# A nanobody against an anti-sigma factor, swap by swap

Our target is an anti-sigma factor from Gammaproteobacteria: MDIKRTITECGDLIVKLNGDFDALSVAEIRPDFEAITAEVQQQIILDLRQVGFIDSSGIGAIVFLYKRLKAEGRGLELTGARGQPKQLLELLRIHQVISIR

Our starting nanobody, numbered sequentially like the target: QVQLQESGGGLVQAGGSLRLSCAASGSTFSILFMGWYRQAPGKQRELVAHSTSDGKTKYADSVKGRFTISRDNAKNTVYLQMNSLKPEDTAVYYCNAREWEGKRLQDPYWGQGTQVTVSS

The two are predicted to dock like this:
């Protein structure tokens, strides 16, 4: 799992994930997600366009990030999901809790 | 629509203090965040501090212990008390406000900015 970070002009953080989002990749990127929760950006945009597969571990990591950010009033938005990740997010009704675009 | 008006900038010597104010007007009912960003010449805009309507605050590491954000919800106004100012704090300071609409944090409203200049 590769992770790339970009700061937008308004100071928001785009986090681009590349690869499968499963138990192994979650363990690999957990330090990056923890770092994001300690940072100051008001909005985090998690770009899933290059994620070909996601399982329950990946969903759990997204929910972890969402809850930590929300406790500080910070936003999380998911973008670019397609194929299996989009279908799983819809099946689990994640779009009812977390903004998905 | 929200409009933001900053005031309180100016020229101050190192070690001095300034207090910035930002008043929000218009449709302010759903504003969650109010805060301050700054931009020095040739640098990207960076967060200085923000406050939520329920009083949660965050500060950039570079200003912790020197700057204090506070908020008057009755006046829809946010303040930035800047103490122990350094030349590195020289920048245009922008007020921002953000609101939730449903489960989405909306793009920020911005003020026009107020110049803070700290001389050595």
């Amino acid at each position: 799992m590769d992770i790339k970070r970009t700061i937008t002009e308004c100071g928001d953080l785009i986090v681009k994930l590349n690869g499968d989002f499963d138990a192994l990749s979650v363990a690999e990127i957990r330090p990056d997600f923890e770092a994001i929760t300690a940072e100051v950006q008001q909005q985090i945009i998690l770009d899933l366009r290059q994620v070909g597969f996601i399982d329950s571990s990946g969903i759990g990591a997204i929910v972890f990030l969402y809850k930590r950010l929300k406790a500080e009033g910070r936003g999380l938005e998911l973008t670019g999901a397609r194929g299996q990740p989009k279908q799983l997010l819809e099946l689990l009704r994640i779009h009812q809790v977390i903004s998905i675009r | 629509q929200v409009q933001l008006q900053e005031s309180g900038g100016g020229l101050v010597q190192a070690g001095g203090s300034l207090r910035l104010s930002c008043a929000a007007s218009g449709s302010t009912f759903s504003i969650l965040f109010m805060g301050w960003y700054r931009q020095a010449p040739g640098k990207q805009r960076e967060l200085v501090a923000h406050s939520t309507s329920d009083g949660k605050t965050k500060y950039a590491d570079s200003v912790k212990g020197r700057f204090t954000i506070s908020r008057d919800n009755a006046k829809n106004t946010v303040y930035l008390q800047m103490n122990s100012l350094k030349p590195e704090d020289t920048a245009v300071y922008y007020c921002n406000a953000r609101e939730w609409e449903g489960k989405r944090l909306q793009d920020p409203y911005w003020g026009q900015g107020t110049q803070v200049t700290v001389s050595s």

Every structure here is computed, and each change in binding reflects a model's rating of the interface, not a measurement.

## p.Lys103Gly

We begin in the binder's CDR3, with Lys103 becoming glycine. The lysine lies along the target from His95 to Ser99 and hydrogen-bonds to the His95 backbone. This swap is predicted to diminish binding. Glycine only grazes target Ser99, and binder Trp100 loses target Gly75, so the long side chain probably helps seat the loop.

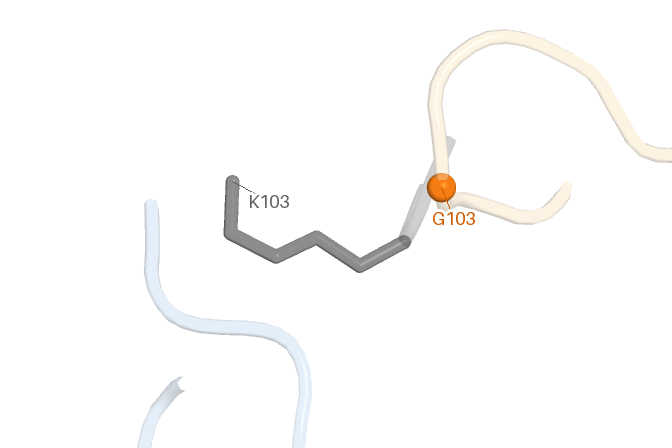
p.Lys103Gly, with the old binder laid onto the new pose, the old side chain gray, the new orange, and no target residue (otherwise blue) close enough to draw. Throughout, dashed lines are the polar contacts of just the one model drawn; a bond that most other predictions lack is treated as absent in the text.

## p.Lys56Val

In CDR2, Lys56 rests against the target's helical Ala71 and Glu72. With valine there, predicted affinity rises, and this mutant becomes the working design. Yet valine makes no steady contact, and binder Lys58 stops packing on target Arg74. The contacts don't explain the gain, though less positive charge near Arg74 might help.

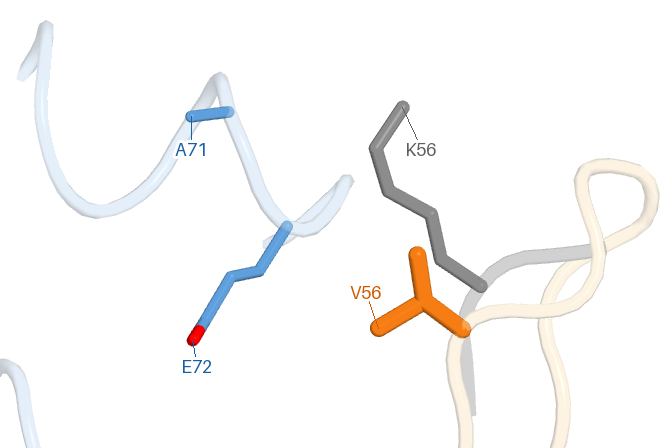
p.Lys56Val beside target Ala71 and Glu72.

## p.His50Ile and p.Pro108Lys

Now take two swaps together. His50 in CDR2 hydrogen-bonds to target Gln42, while Pro108 in CDR3 touches target Cys10. The predicted effect is strongly negative. The model cannot place this mutant confidently. Isoleucine's side chain cannot hydrogen-bond, and lysine replaces a rigid ring with a flexible charge; either could be responsible.

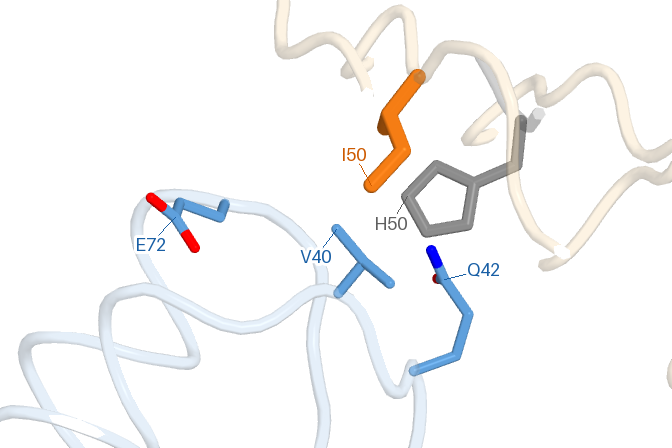
p.His50Ile with target Val40, Gln42 and Glu72.

## p.Lys103Leu

In the working design, Lys103 still lies along target residues 95 to 99. Leucine in its place comes out behind in the prediction. It keeps target Gln96, Val97 and Ser99 but misses His95 and Ile98, suggesting that a hydrophobic branch cannot replace lysine's reach or charge.

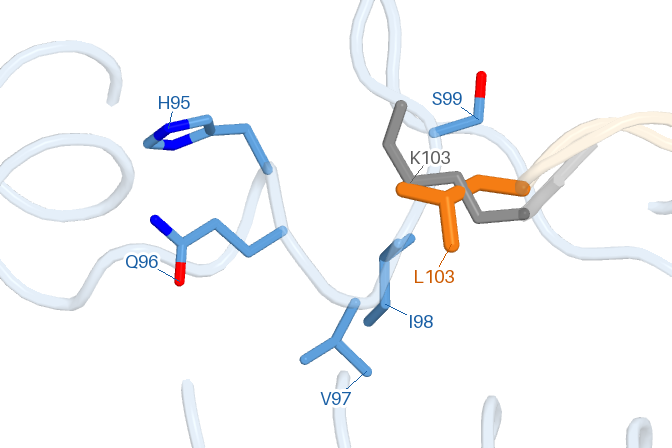
p.Lys103Leu along target His95 to Ser99.

## p.Leu32Ile and p.Arg98Gln

Leu32 in CDR1 touches target Gly73. Arg98 in CDR3 forms a salt bridge with target Asp12 and hydrogen-bonds to Gln42. Swapping both brings a large predicted loss. No reliable pose emerges. Neutral glutamine cannot keep the salt bridge, which makes it a suspect, but this pair doesn't separate the causes.

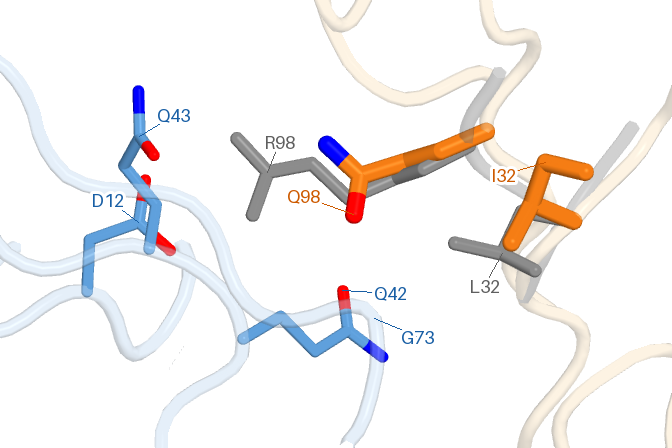
p.Arg98Gln and p.Leu32Ile, laid onto the earlier pose, with target Asp12, Gln42, Gln43 and Gly73.

## p.Arg98His

Here Arg98, the link to target Asp12 and Gln42, changes alone, to histidine. Predicted affinity falls steeply. Again the docking is uncertain. Histidine is shorter and mostly uncharged, so it probably cannot serve both partners.

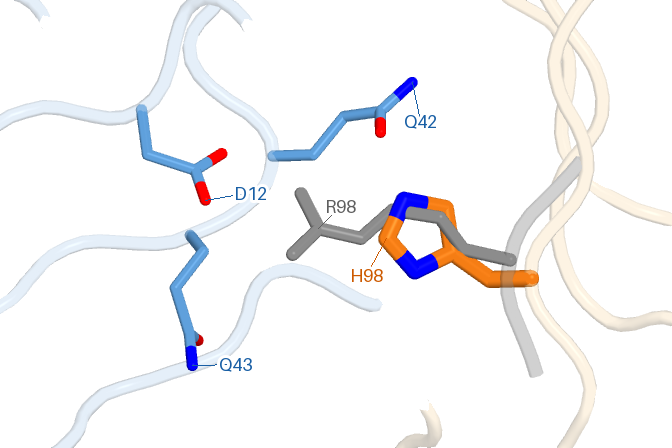
p.Arg98His, laid onto the earlier pose, with target Asp12, Gln42 and Gln43.

## p.Leu105Ile

Leu105 in CDR3 nestles against target Gln42, Gln43 and Gly75. Its isomer, isoleucine, is predicted to diminish binding. Only the Gln43 contact survives. CDR2 gains contacts around target Glu72 and Gly73, but binder Leu32, Arg98 and Trp100 lose packing. Branching nearer the backbone seems to spoil the fit.

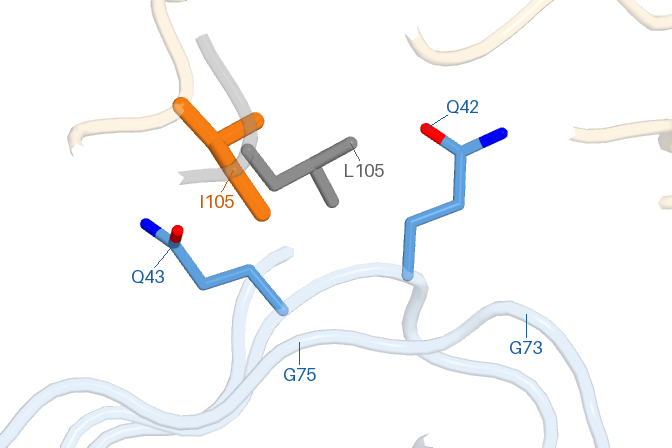
p.Leu105Ile with target Gln42, Gln43, Gly73 and Gly75.

## p.Lys58Asn and p.Leu105Asn

Lys58 in CDR2 forms a salt bridge with target Glu72, hydrogen-bonds to the Glu39 backbone and touches Val40, close to the like-charged Arg74. It becomes asparagine, as does Leu105, the neighbor of target Gln42, Gln43 and Gly75. This mutant comes out far behind in the prediction. It has no trustworthy pose, and either the missing charge or the missing hydrophobic bulk could be why.

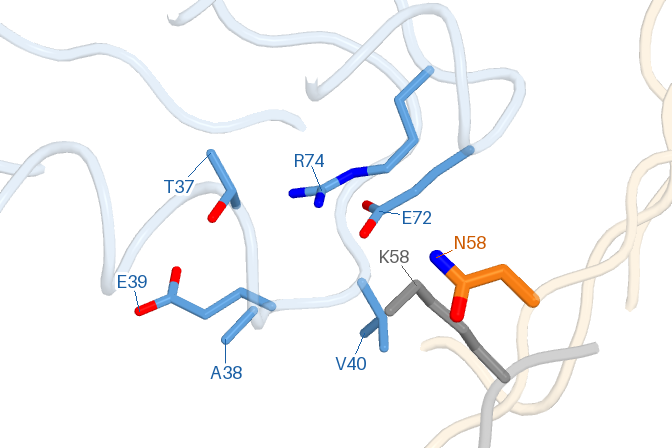
p.Lys58Asn with target Thr37 to Val40, Glu72 and Arg74.

## p.Tyr59Trp and p.Arg98Lys

Tyr59 in CDR2, which just brushes target Val40, becomes tryptophan, while Arg98, paired with target Asp12 and Gln42, becomes lysine. We see a large predicted loss. The model settles on no convincing complex. Lysine keeps the charge, so arginine's broad hydrogen-bonding tip may matter too, although the tryptophan could be to blame.

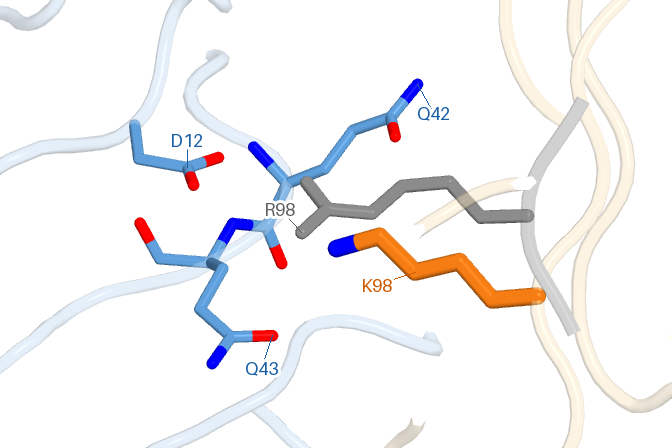
p.Arg98Lys with target Asp12, Gln42 and Gln43.

## p.Leu105Asn

What about asparagine at 105 alone, where leucine meets target Gln42, Gln43 and Gly75? It is predicted to diminish binding sharply. Asparagine merely skims target Gln43 and Ser99, and binder Leu32 loses target Gly73. Even beside polar glutamines, this spot appears to need nonpolar packing. This swap could also account for the earlier double-asparagine result, leaving Lys58's importance unresolved.

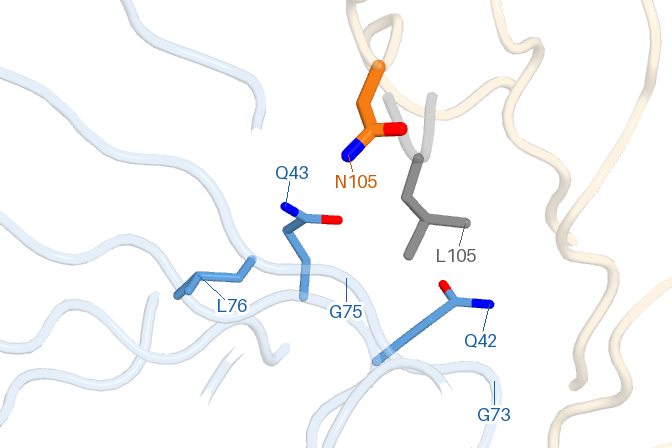
p.Leu105Asn with target Gln42, Gln43, Gly73, Gly75 and Leu76.

## p.Lys103His and p.Pro108Leu

Both swaps fall in CDR3, where Lys103 follows target residues 95 to 99 and Pro108 touches target Cys10. Predicted affinity falls a long way. No dependable pose remains. Both mutants lacking Pro108 have fared this way, hinting that its ring shapes the loop, but each carries another swap.

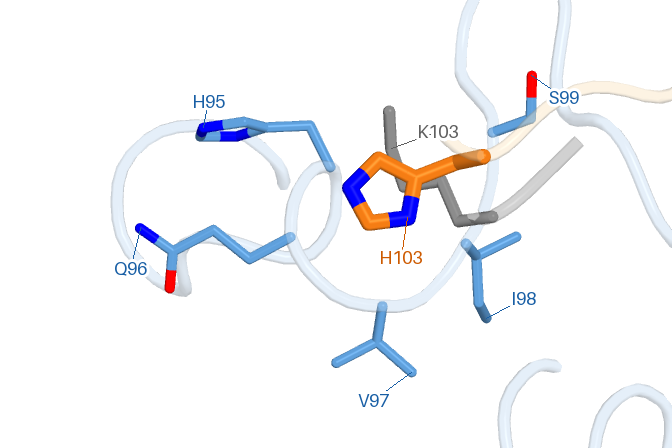
p.Lys103His along target His95 to Ser99.

## p.His50Gln

His50 packs against target Gln42 and hydrogen-bonds to it. For glutamine, the predicted effect is negative. Notice that it keeps both interactions and adds a hydrogen bond to the target's Val40 backbone. Contacts alone can't explain this; perhaps the rigid ring fits better than a flexible amide.

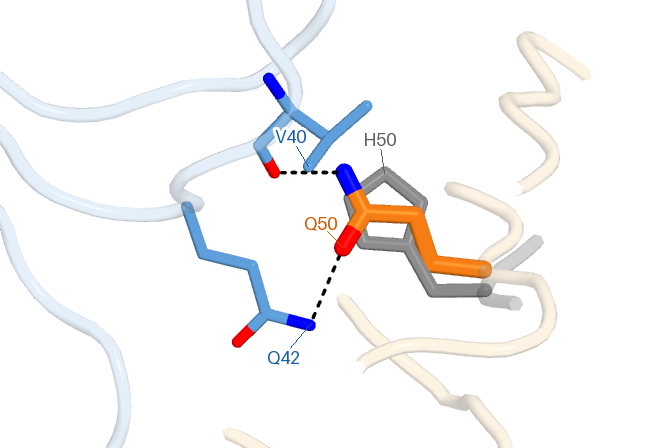
p.His50Gln with target Val40 and Gln42.

## p.Leu105Phe

We return to Leu105, against target Gln42, Gln43 and Gly75, now with phenylalanine. The result is a predicted loss. Phenylalanine keeps Gln43 and Gly75 and gains a backbone hydrogen bond to Gln43, but leaves Gln42. Binder His50 also loses its bond to Gln42, and Arg98 its packing there. Despite new contacts elsewhere, the larger ring seems to disturb that cluster.

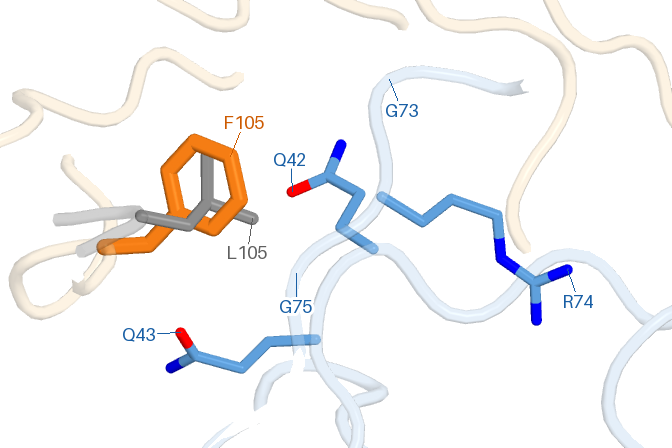
p.Leu105Phe with target Gln42, Gln43 and Gly73 to Gly75.

## p.Phe33Ile

Phe33 in CDR1 covers target Gln42, Gly73 and Arg74. With isoleucine, predicted affinity is essentially unchanged, and we keep the working design. Isoleucine makes only glancing contact, and binder Leu32 loses target Gly73. However, framework Tyr37 now hydrogen-bonds to target Gln42, and binder His50 to the target's Glu72 backbone, which may compensate.

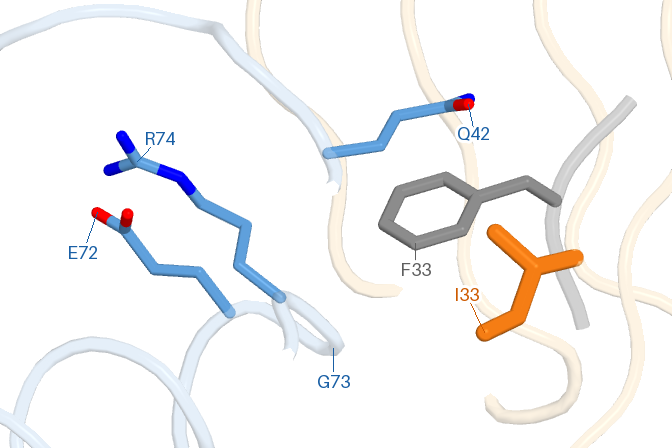
p.Phe33Ile with target Gln42 and Glu72 to Arg74.

## p.Val56Lys and p.Trp100Met

Val56, without a steady partner, reverts to lysine, while Trp100 in CDR3, lying on target Arg74 and Gly75, becomes methionine. The pair comes out behind in the prediction. Lysine regains target Ala71 and Glu72, methionine finds no lasting contact, and binder Asn96 loses its bond to target Gln42. Undoing the earlier gain may be enough, so we can't judge methionine separately.

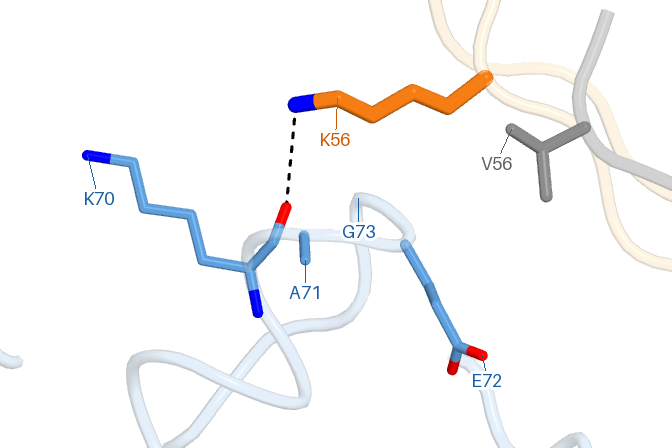
p.Val56Lys with target Lys70 to Gly73.

## p.Trp100Tyr

This time Trp100, on target Arg74 and Gly75, changes alone, to tyrosine. The swap is predicted to boost binding, and it joins Val56 in the working design. Tyrosine hydrogen-bonds to the target backbone at Gly73, Arg74 and Gly75. A glycine-rich turn offers exposed backbone, which plausibly suits a ring tipped with a hydroxyl.

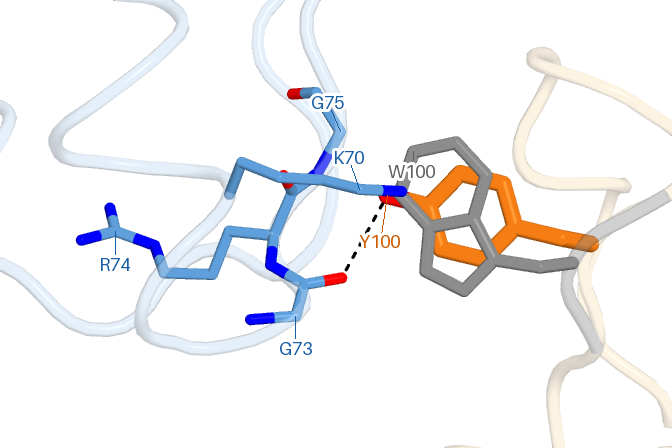
p.Trp100Tyr with target Lys70 and Gly73 to Gly75.

## p.Phe33Met and p.Asn96Gln

Phe33 covers target Gln42, Gly73 and Arg74, and Asn96 in CDR3 hydrogen-bonds to that same Gln42. Swapping both gives a predicted gain, so both enter the working design. Met33 packs on Gln42 alone, and binder Gln96 keeps the hydrogen bond. Binder Tyr37 now bonds to target Gln42, His50 bonds to the Glu72 backbone, and Thr52 meets Gly73, while Leu32, His50 and Arg98 shed some packing. The polar network may fit better, but neither swap can take sole credit.

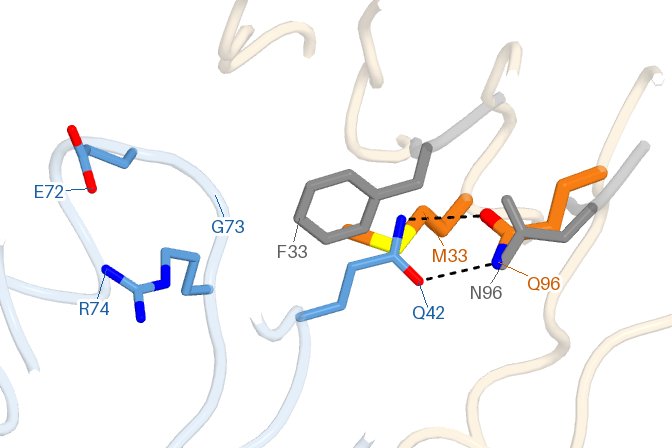
p.Phe33Met and p.Asn96Gln with target Gln42 and Glu72 to Arg74.

## p.Lys103Leu in the updated design

By now Lys103 touches only target Val97. With leucine, predicted affinity falls. Leucine actually touches more, adding target Ile98 and Ser99, but binder Asp107 sits near target Asp12. That repulsion, or the lost positive charge, may outweigh the packing.

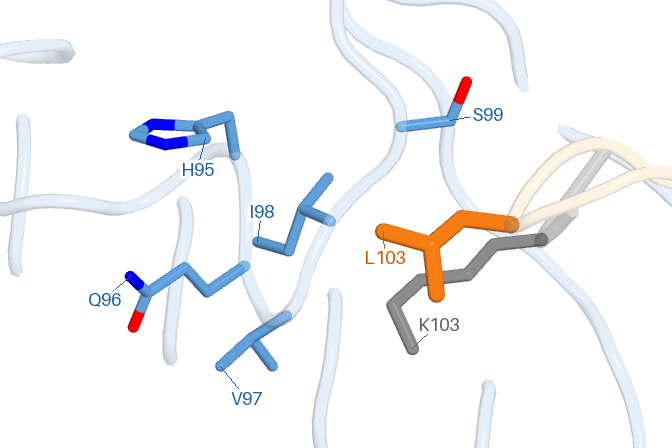
p.Lys103Leu in the updated design, along target His95 to Ser99.

## p.Leu32Glu

Leu32 in CDR1 no longer has a steady target partner. For glutamate here, the predicted effect is negative. It finds no partner either. Binder Lys103 gains contact with target Gln96, but binder Asp107 again approaches target Asp12. Any cause is likely indirect, perhaps a shifted pose or the added negative charge.

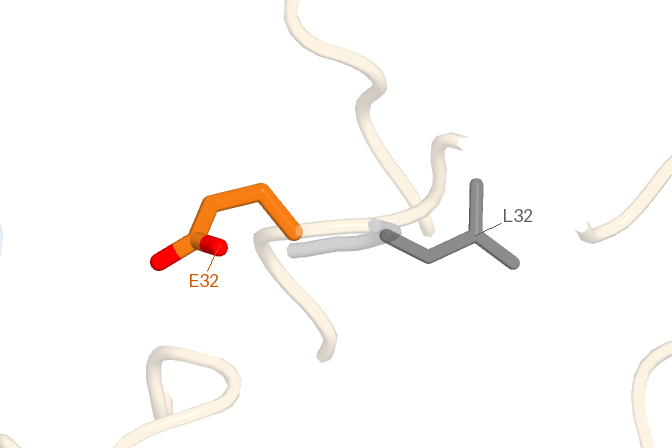
p.Leu32Glu, with no target residue close enough to draw.

## What this target asks of a binder

The best design carries p.Phe33Met, p.Lys56Val, p.Asn96Gln and p.Trp100Tyr. It comes out far ahead of the start in the prediction, with a confidently modelled interface.

Its sequence is: QVQLQESGGGLVQAGGSLRLSCAASGSTFSILMMGWYRQAPGKQRELVAHSTSDGVTKYADSVKGRFTISRDNAKNTVYLQMNSLKPEDTAVYYCQAREYEGKRLQDPYWGQGTQVTVSS

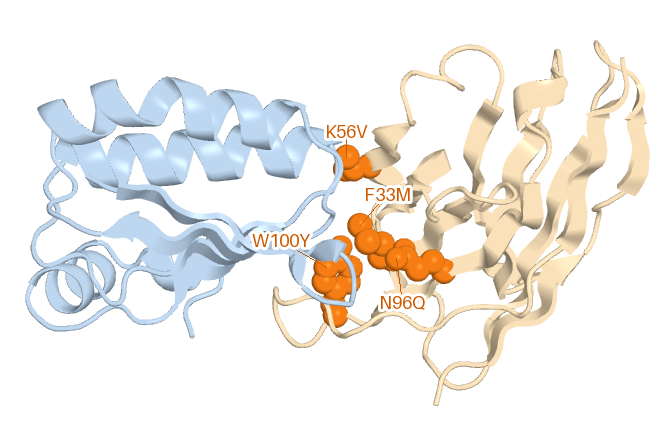
The final complex, with the target pale blue, the binder pale orange and the changed side chains as orange spheres.

The predictions favor surrounding target Gln42 with hydrogen-bonding partners, here binder Tyr37, His50, Gln96 and Arg98, while Met33 and Leu105 pack against it. They favor arginine at 98, which also reaches target Asp12, and leucine at 105, where branching, ring and polar replacements all lose ground. Histidine is preferred at 50 and lysine at 103.

Toward the target's Glu72 and the turn after it, they favor valine over lysine at binder position 56, and tyrosine over tryptophan at 100. In the final model Val56 touches target Glu72 and Gly73, but Tyr100's backbone partners are not among the steady contacts, so hold that explanation loosely. Binder Lys58 and Arg104 form salt bridges with target Glu72 and Glu77, and Pro108 touches target Cys10. Keeping these seems prudent, though none is swapped alone.

Above all, the predictions argue against replacing Arg98 or putting asparagine at 105. They also disfavor glutamate at binder position 32 and, more tentatively, acidic side chains near target Asp12. And extra contacts, as we have seen, need not mean better predicted binding.